# Fitting a minibinder to a RelA/SpoT domain

The site posed a mixed chemical problem. Its strands presented lysine and arginine side chains, while the neighbouring loops carried leucine, tyrosine, tryptophan and histidine. A binder had to accommodate both charged and oily surfaces with one small fold.

The target was a RelA/SpoT domain-containing protein from Pseudomonadota, and the binder was an 80-residue miniprotein. All structures and binding outcomes described here were computed, not measured.

Target sequence: MKKKELQSILEHFDQTKHDLSIFMHGVHSWFERHEALTAPPLPIVHSVKSRLKNREHLEEKIKRKMMDGVITKDNLFSRITDLAGVRVLHLYQDQFRVINQLIRDKLYIQKDWVLYEVPKAYTWDPESRDFFESLQIPVEIKASHYTSVHYVVRPREDSPFCCEIQV

Starting binder: QKFKLSGLSSGDEKELEKLEKALTKLIDKMEKNGDYSEESLRELADLFSMLMDAYPDDGDWEELDNKMAVKIQKVLLRAQ

Co-folded model of the target and the binder:
């Protein structure tokens, strides 16, 4: 990839960051303020954190993803879906059932988000794999000790950008 | 509340080490005493959140190895 083409892609990202950030913060707030997730005595969600991918990490990911096909400013958002990330921390495995159901309701009942990719669980632990599979979530086994479920959502079907939710 | 660790220097590595030791010590204490009270679990959650915040949060997390998450998962399974 030429440096000029990479710079054009990064400038395109910079131009869309405002709208992307607005959507990301909406996703963040939805988890952080949801009454079913925050009710005492023990809230299901411990904390929510969000971020936009920085330019250095974006450059690295573009270079890695180029192995699977060309990335241009026209396909940036479809090829790299974690430009905005929201991390939802919960302590108990069983709490995931509630979080997953609320996300599914948001997608399929309320239709406030559109799913961009099939949700995918990552784990190293066979018990966690069996748990996620029991919820019909495909699992990819990782050599690292990473455990999380990734959802990639859009605010509407024709949105150019996504937010990745990590639970 | 927040740790602002911009890259990992020797100072940052020390802070991660302190958090990991504190988590390990809390886990050992909880297991020894059979203390899975809401207060102890909240303390565990707070320490783990601090540890997760100490890692760079703008990378690809599937590349991270978080051995402490393994230990915490085992404690939480016992608490259920």
């Amino acid at each position: 990839m030429k440096k000029k083409e990479l710079q054009s892609i990064l400038e395109h990202f910079d131009q869309t960051k405002h709208d992307l950030s607005i959507f990301m913060h909406g996703v963040h707030s939805w988890f952080e303020r949801h009454e079913a997730l925050t009710a005492p005595p023990l809230p299901i969600v411990h904390s929510v954190k969000s971020r936009l991918k920085n330019r250095e990490h974006l450059e690295e990911k573009i270079k890695r993803k180029m192995m699977d096909g060309v990335i241009t400013k026209d396909n940036l958002f479809s090829r790299i879906t974690d430009l905005a990330g929201v991390r939802v921390l919960h302590l108990y495995q069983d709490q995931f059932r509630v979080i997953n159901q609320l996300i599914r309701d948001k997608l399929y009942i309320q239709k406030d988000w559109v799913l961009y990719e099939v949700p995918k669980a990552y784990t190293w632990d066979p018990e966690s794999r069996d748990f996620f599979e029991s919820l019909q979530i495909p699992v990819e086994i990782k050599a690292s000790h990473y455990t999380s479920v990734h959802y990639v959502v859009r605010p509407r079907e024709d949105s150019p950008f996504c937010c990745e939710i990590q639970v | 509340q927040k740790f602002k660790l911009s890259g990992l220097s020797s100072g940052d590595e020390k802070e991660l080490e302190k958090l990991e030791k504190a988590l390990t010590k809390l886990i050992d204490k909880m297991e020894k005493n059979g203390d899975y009270s809401e207060e102890s679990l909240r303390e565990l959650a707070d320490l783990f959140s601090m540890l997760m915040d100490a890692y760079p949060d703008d990378g690809d997390w599937e590349e991270l190895d978080n051995k402490m998450a393994v230990k915490i998962q085992k404690v939480l399974l016992r608490a259920q």

The starting model met the target through binder helices 2 and 3 and the loop between them. Each step altered the running best, initially this starting design, and every substitution refers to the binder.

## Step 1: E62F

Binder Glu62, in helix 3, rested against target Tyr146. The substitution seemed not to matter for predicted binding, and it was not kept. Phe62 still met Tyr146 and also reached target Arg87 and Gln166. An aromatic ring evidently fitted here, though the broader contact brought no computed gain.

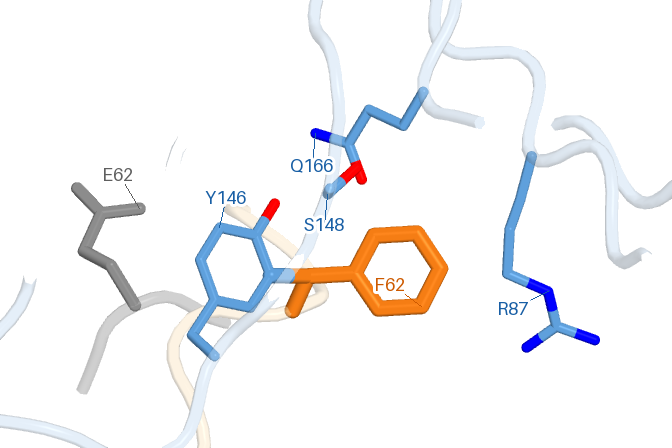
E62F near target Arg87, Tyr146, Ser148 and Gln166, with the old binder laid onto the new pose, the old side chain in gray, the new one in orange and target residues in blue. The close-ups each come from a single predicted structure, whose polar contacts are dashed; a bond that most other predictions lack is treated as absent in the text.

## Step 2: D53S

Binder Asp53, in helix 2, formed salt bridges with target Lys49 and Arg87. Relative to the running best, predicted binding deteriorated, so Asp53 stayed. The variant could not be placed reliably on the target. Serine is short and neutral, and the likely cost was the loss of a carboxylate positioned between two positive groups.

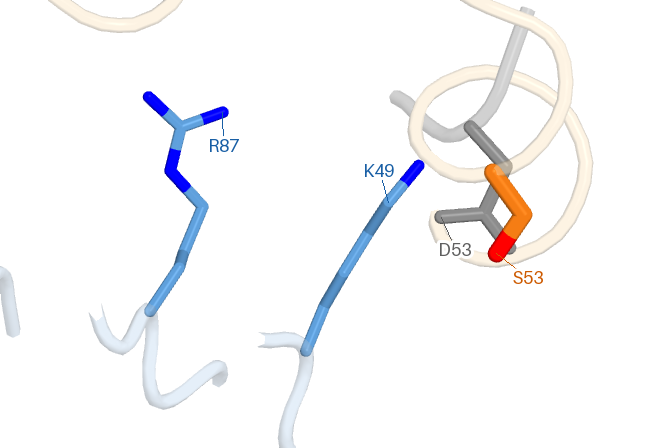
D53S with target Lys49 and Arg87.

## Step 3: L41Y

Binder Leu41, in helix 2, only grazed target Leu91 and Tyr92. Set against the running best, the variant was indistinguishable in predicted binding and was not adopted. Its docking was uncertain, so whether the larger ring found a partner remained unknown.

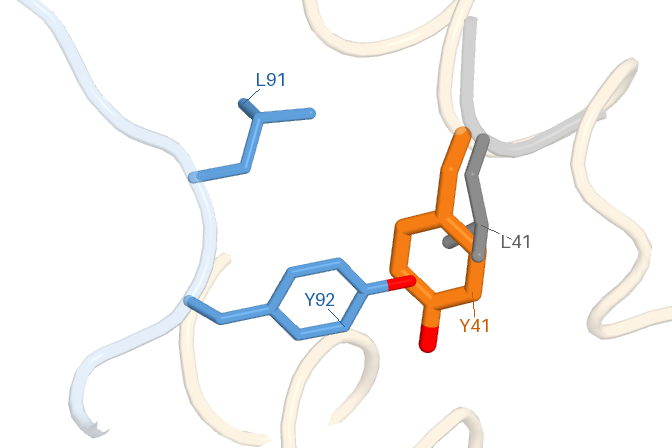
L41Y beside target Leu91 and Tyr92, with the variant laid onto the earlier design's pose.

## Step 4: R42I

Binder Arg42, next along helix 2, brushed target Pro41 and Leu42. After R42I, the binder was expected to hold the target about as tightly as the running best, which stood. Ile42 made only glancing contact with target His46. Neither side chain engaged much, which may explain why removing the charge mattered so little.

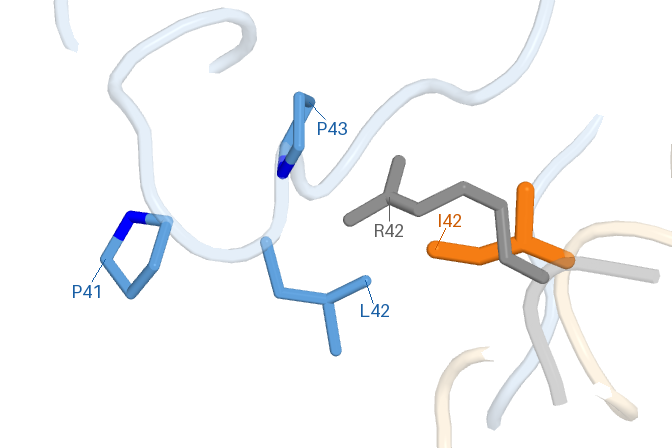
R42I with target Pro41, Leu42 and Pro43.

## Step 5: N66P/K67D

Binder Asn66 and Lys67, in helix 3, each lay in marginal contact with target His145. Predicted affinity stayed at the level of the running best, and the pair was set aside. No dependable pose emerged. Proline usually disrupts a helix and K67D reversed a charge, so the level result was weak evidence that either was harmless.

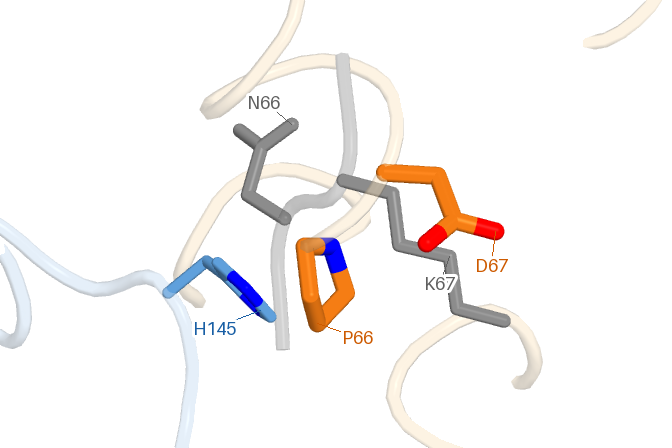
N66P/K67D near target His145.

## Step 6: A45Q

The methyl group of binder Ala45, in helix 2, sat against target His46 and Leu91. The substitution seemed to hurt predicted binding and was dropped. The model gave no trustworthy placement. A plausible reason was that glutamine brought a polar amide up to a leucine surface, where it would shed water without gaining good hydrogen bonds.

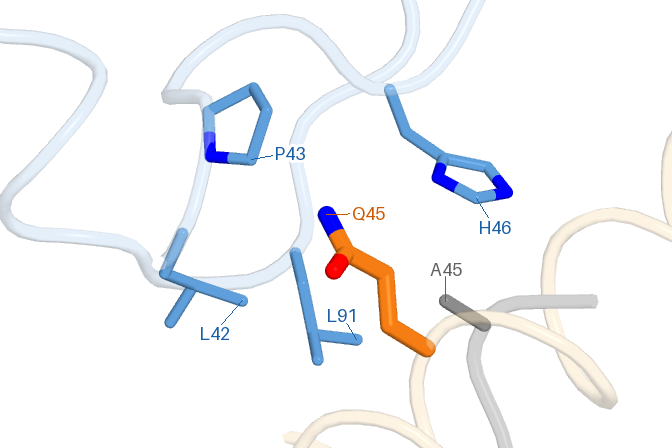
A45Q with target Leu42, Pro43, His46 and Leu91.

## Step 7: D46E/E62T

Binder Asp46, in helix 2, hydrogen-bonded to target His46, and binder Glu62 leaned on target Tyr146. Computed binding weakened relative to the running best, and neither substitution was kept. The variant's position on the target was unresolved. The longer glutamate may have spoiled the hydrogen bond, or the β-branched threonine may have suited helix 3 poorly, but the two effects could not be separated.

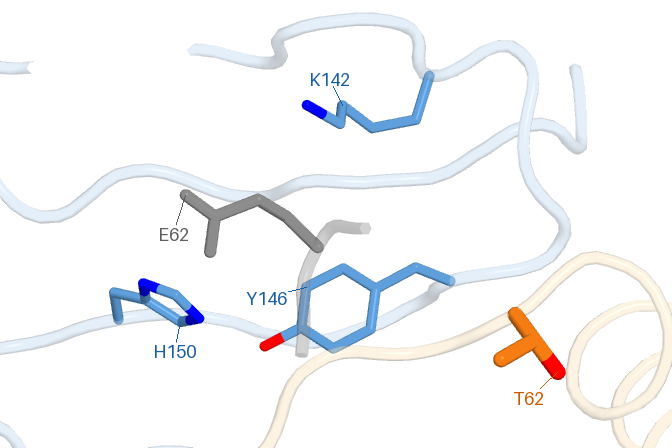
E62T near target Lys142, Tyr146 and His150, with the variant laid onto the earlier design's pose.

## Step 8: A45K

This step returned to binder Ala45 and its contacts with target His46 and Leu91. Compared with the running best, the variant proved inferior in predicted binding and was discarded. It too lacked a reliable pose. Lysine and glutamine both end in groups that prefer water, which suggested that this patch disfavoured a polar tip, charged or not.

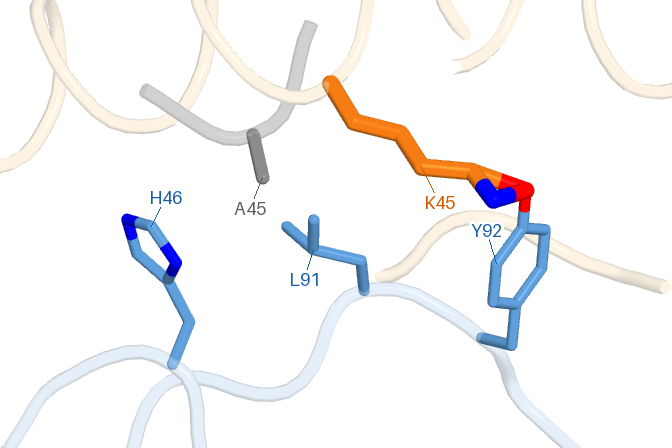
A45K with target His46, Leu91 and Tyr92.

## Step 9: D58E/L64V

Binder Asp58, in the connecting loop, lay against target Asn54 and His57 and hydrogen-bonded to both, while binder Leu64 in helix 3 skimmed target Ser144 and Tyr146. After D58E/L64V, the modelled grip was about as tight as that of the running best, which remained in place.

Glu58 only brushed target Arg51 and Leu52, Val64 had no lasting contact, and binder Glu62 left target Tyr146. That so much could go at no evident cost suggested that these contacts contributed little.

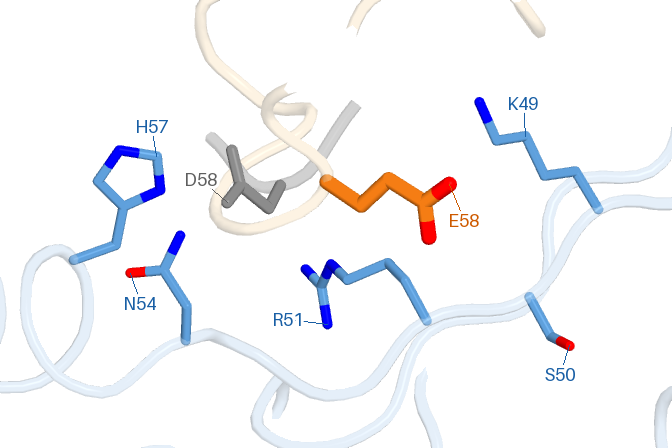
D58E with target Lys49, Ser50, Arg51, Asn54 and His57.

## Step 10: W61L

Binder Trp61, early in helix 3, lay against target Arg87 and Gln166. Predicted affinity improved over the running best, and W61L was carried forward.

Leu61 met target Tyr146 instead, and its neighbours adjusted. Binder Asp58 gained contact with target Arg51 and traded its hydrogen bond to target Asn54 for one to that residue's backbone. Binder Glu62 reached target Tyr122, while binder Asp60 lost its salt bridge to target Lys53. The bulky indole may have crowded this region, whereas leucine offered a smaller nonpolar surface to the tyrosine ring.

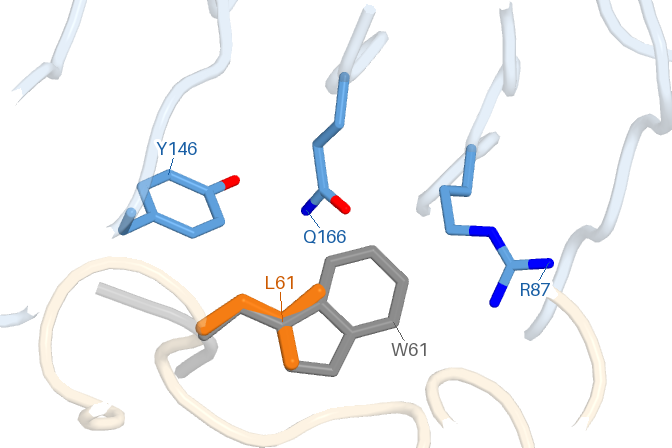
W61L with target Arg87, Tyr146 and Gln166.

## Step 11: S49Q

In the new running best, binder Ser49 in helix 2 hydrogen-bonded to target Ser47 and Arg87. The substitution seemed to hurt predicted binding severely, so serine stayed. No convincing complex was obtained. A hydroxyl so close to the backbone implied a snug approach to the target's strands, probably leaving too little room for glutamine despite its ability to form hydrogen bonds.

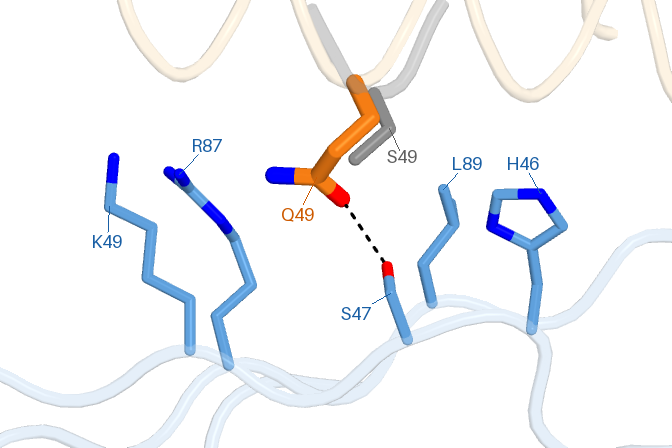
S49Q with target His46, Ser47, Lys49, Arg87 and Leu89.

## Step 12: D53L/Q80T

Binder Asp53 lay against target Lys49 and paired its charge with both Lys49 and Arg87, while the binder's C-terminal Gln80 rested on target Tyr92. Relative to the running best, predicted binding deteriorated sharply, and the pair was rejected. The docking was again uncertain. Leucine cannot form salt bridges, so step 2 made D53L the likelier cause, although Q80T was never tested alone.

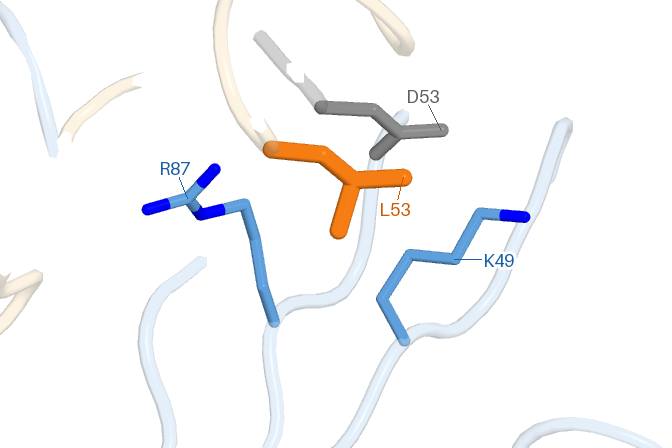
D53L with target Lys49 and Arg87.

## Step 13: S10K/A45M

Binder Ser10, in a loop near the N-terminus, had no stable contact with the target, and binder Ala45 still touched target His46 and Leu91. Set against the running best, the variant was far superior in predicted binding, and both substitutions were carried forward.

Lys10 likewise made no stable contact. Met45 kept both of alanine's partners and added target Leu89. Binder Met52, Ala69 and Val70 all gained contact with target Tyr146 as binder Leu61 left it, and binder Asp58 lost its contact with target Arg51 and a hydrogen bond to target His57.

Methionine's flexible, nonpolar chain plausibly suited the two leucines, which would mean that glutamine and lysine had suffered from polarity more than length. The contacts pointed to A45M, but a contribution from S10K could not be excluded.

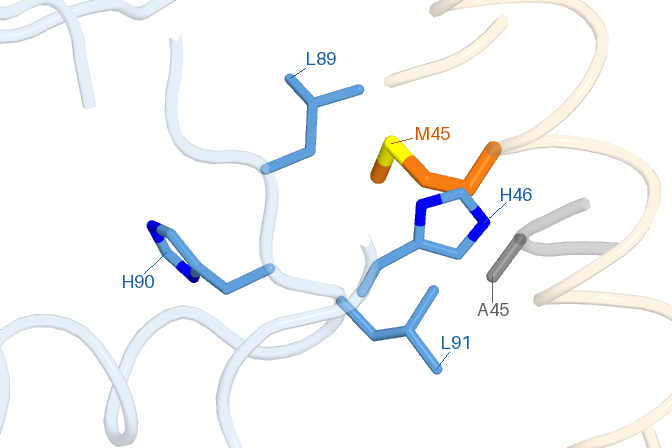
A45M with target His46, Leu89, His90 and Leu91.

## Step 14: D53E

Binder Asp53 still bridged target Lys49 and Arg87. After D53E, the binder was predicted to hold on far more loosely than the running best, and aspartate was retained.

Glu53 merely grazed Lys49, and both salt bridges were gone. Binder Leu76 gained contact with target Leu91, but binder Met52 lost target Tyr146, and binder Val70 and Gln73 lost their interactions with target Trp124. Since the charge was unchanged, the extra methylene probably misplaced the carboxylate and disturbed the seating of both helices.

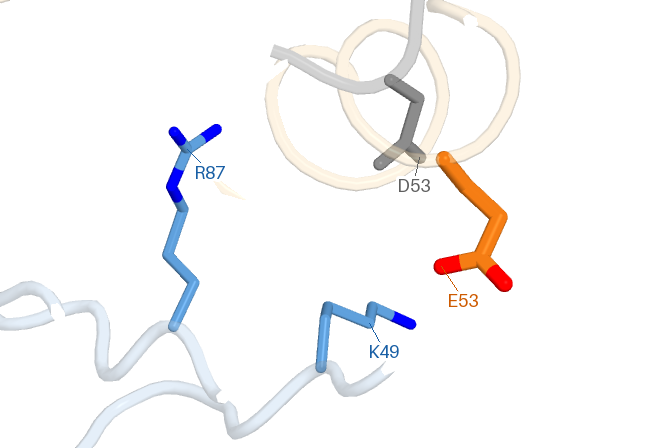
D53E with target Lys49 and Arg87.

## Step 15: D57E

Binder Asp57, in the connecting loop, touched target Arg51, hydrogen-bonded to it through the backbone, and formed a salt bridge with target Lys53. Computed affinity was essentially unchanged from the running best, so the substitution was not taken up.

Glu57 formed salt bridges with both residues and hydrogen-bonded to target His57, while binder Leu61 regained target Tyr146. The loop could probably absorb extra length in a way that helical position 53 could not, yet the added polar contacts brought no predicted benefit.

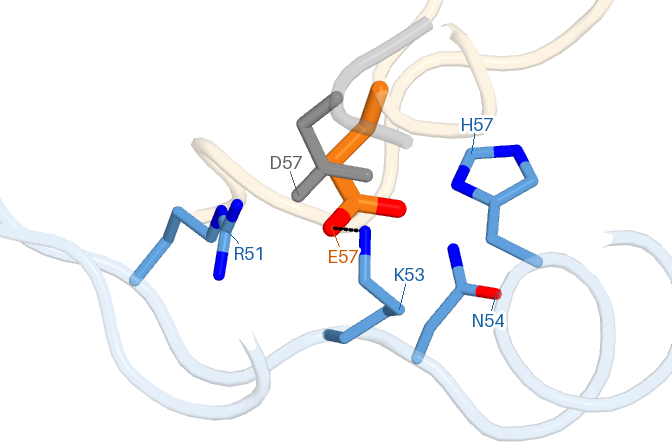
D57E with target Arg51, Lys53, Asn54 and His57.

## Step 16: M45A/V70L

Binder Met45 covered target His46, Leu89 and Leu91, and binder Val70 in helix 3 nestled against target Trp124, His145 and Tyr146. The pair seemed to hurt predicted binding greatly and was abandoned. The variant had no well-defined placement. Losing methionine while keeping Lys10 fitted the reading of step 13, but the larger leucine might also have crowded the aromatic rings, so neither substitution could take the blame alone.

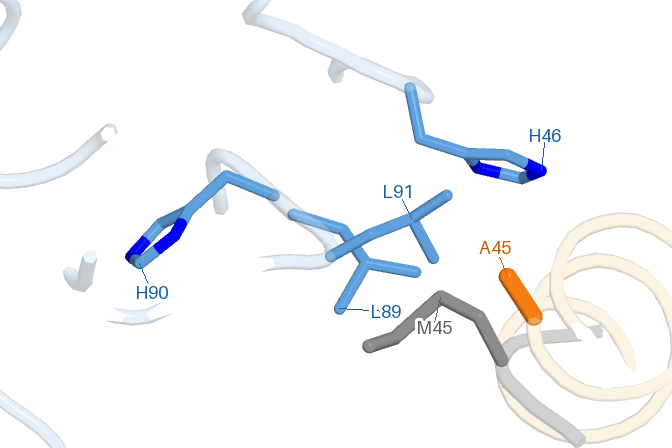
M45A with target His46, Leu89, His90 and Leu91.

## Step 17: P56Q/D65V

Binder Pro56, in the connecting loop, made no persistent contact with the target, and binder Asp65 in helix 3 by now only skimmed target Ser144. Relative to the running best, predicted binding improved, and both substitutions were kept.

Neither Gln56 nor Val65 touched the target consistently, so their contacts did not explain the gain. The pose shifted, perhaps because the loop was freer or because helix 3 had lost a charge.

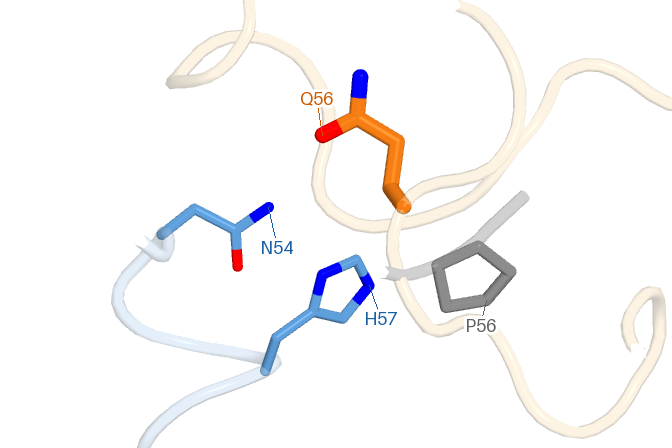
P56Q near target Asn54 and His57.

## The best design

The best design overall carried S10K/A45M/P56Q/W61L/D65V. Its predicted binding was far better than that of the start, and its interface was modelled with confidence.

Final binder: QKFKLSGLSKGDEKELEKLEKALTKLIDKMEKNGDYSEESLRELMDLFSMLMDAYQDDGDLEELVNKMAVKIQKVLLRAQ

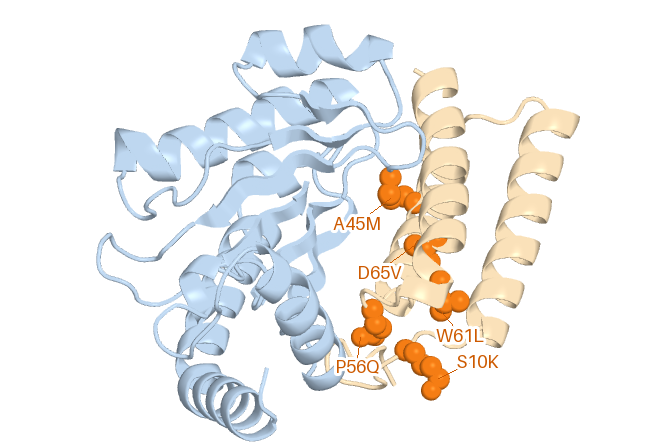
The whole final complex, with the target in pale blue, the binder in pale orange and the side chains that differ from the start as orange spheres.

## What this target wants from a binder

The predictions favoured a binder helix 2 closely matched to the target's strands. Binder position 53 called for aspartate, bridging target Lys49 and Arg87, and position 49 preferred small serine to glutamine. At position 45, the best designs placed nonpolar methionine against target His46, Leu89 and Leu91. Binder Leu41, Phe48 and Met52 extended the nonpolar contact, and binder Asp46 hydrogen-bonded to target His46.

Binder helix 3 addressed the target's aromatic loops. In the final model, binder Ala69, Val70, Lys74 and Leu77 lay along target Tyr146, His145 and Trp124, while binder Gln73 hydrogen-bonded to target Trp124 and Thr147. None of these was varied alone, so their importance rested on the model. Leucine was favoured over tryptophan at binder position 61, and either acid served at position 57, facing target Arg51 and Lys53.

The predictions argued against a polar tip at binder position 45, a long side chain at 49, and any replacement tried at 53, even glutamate. They also gave little reason to pursue extra contacts for their own sake, since those added at positions 57 and 62 left computed binding where it was.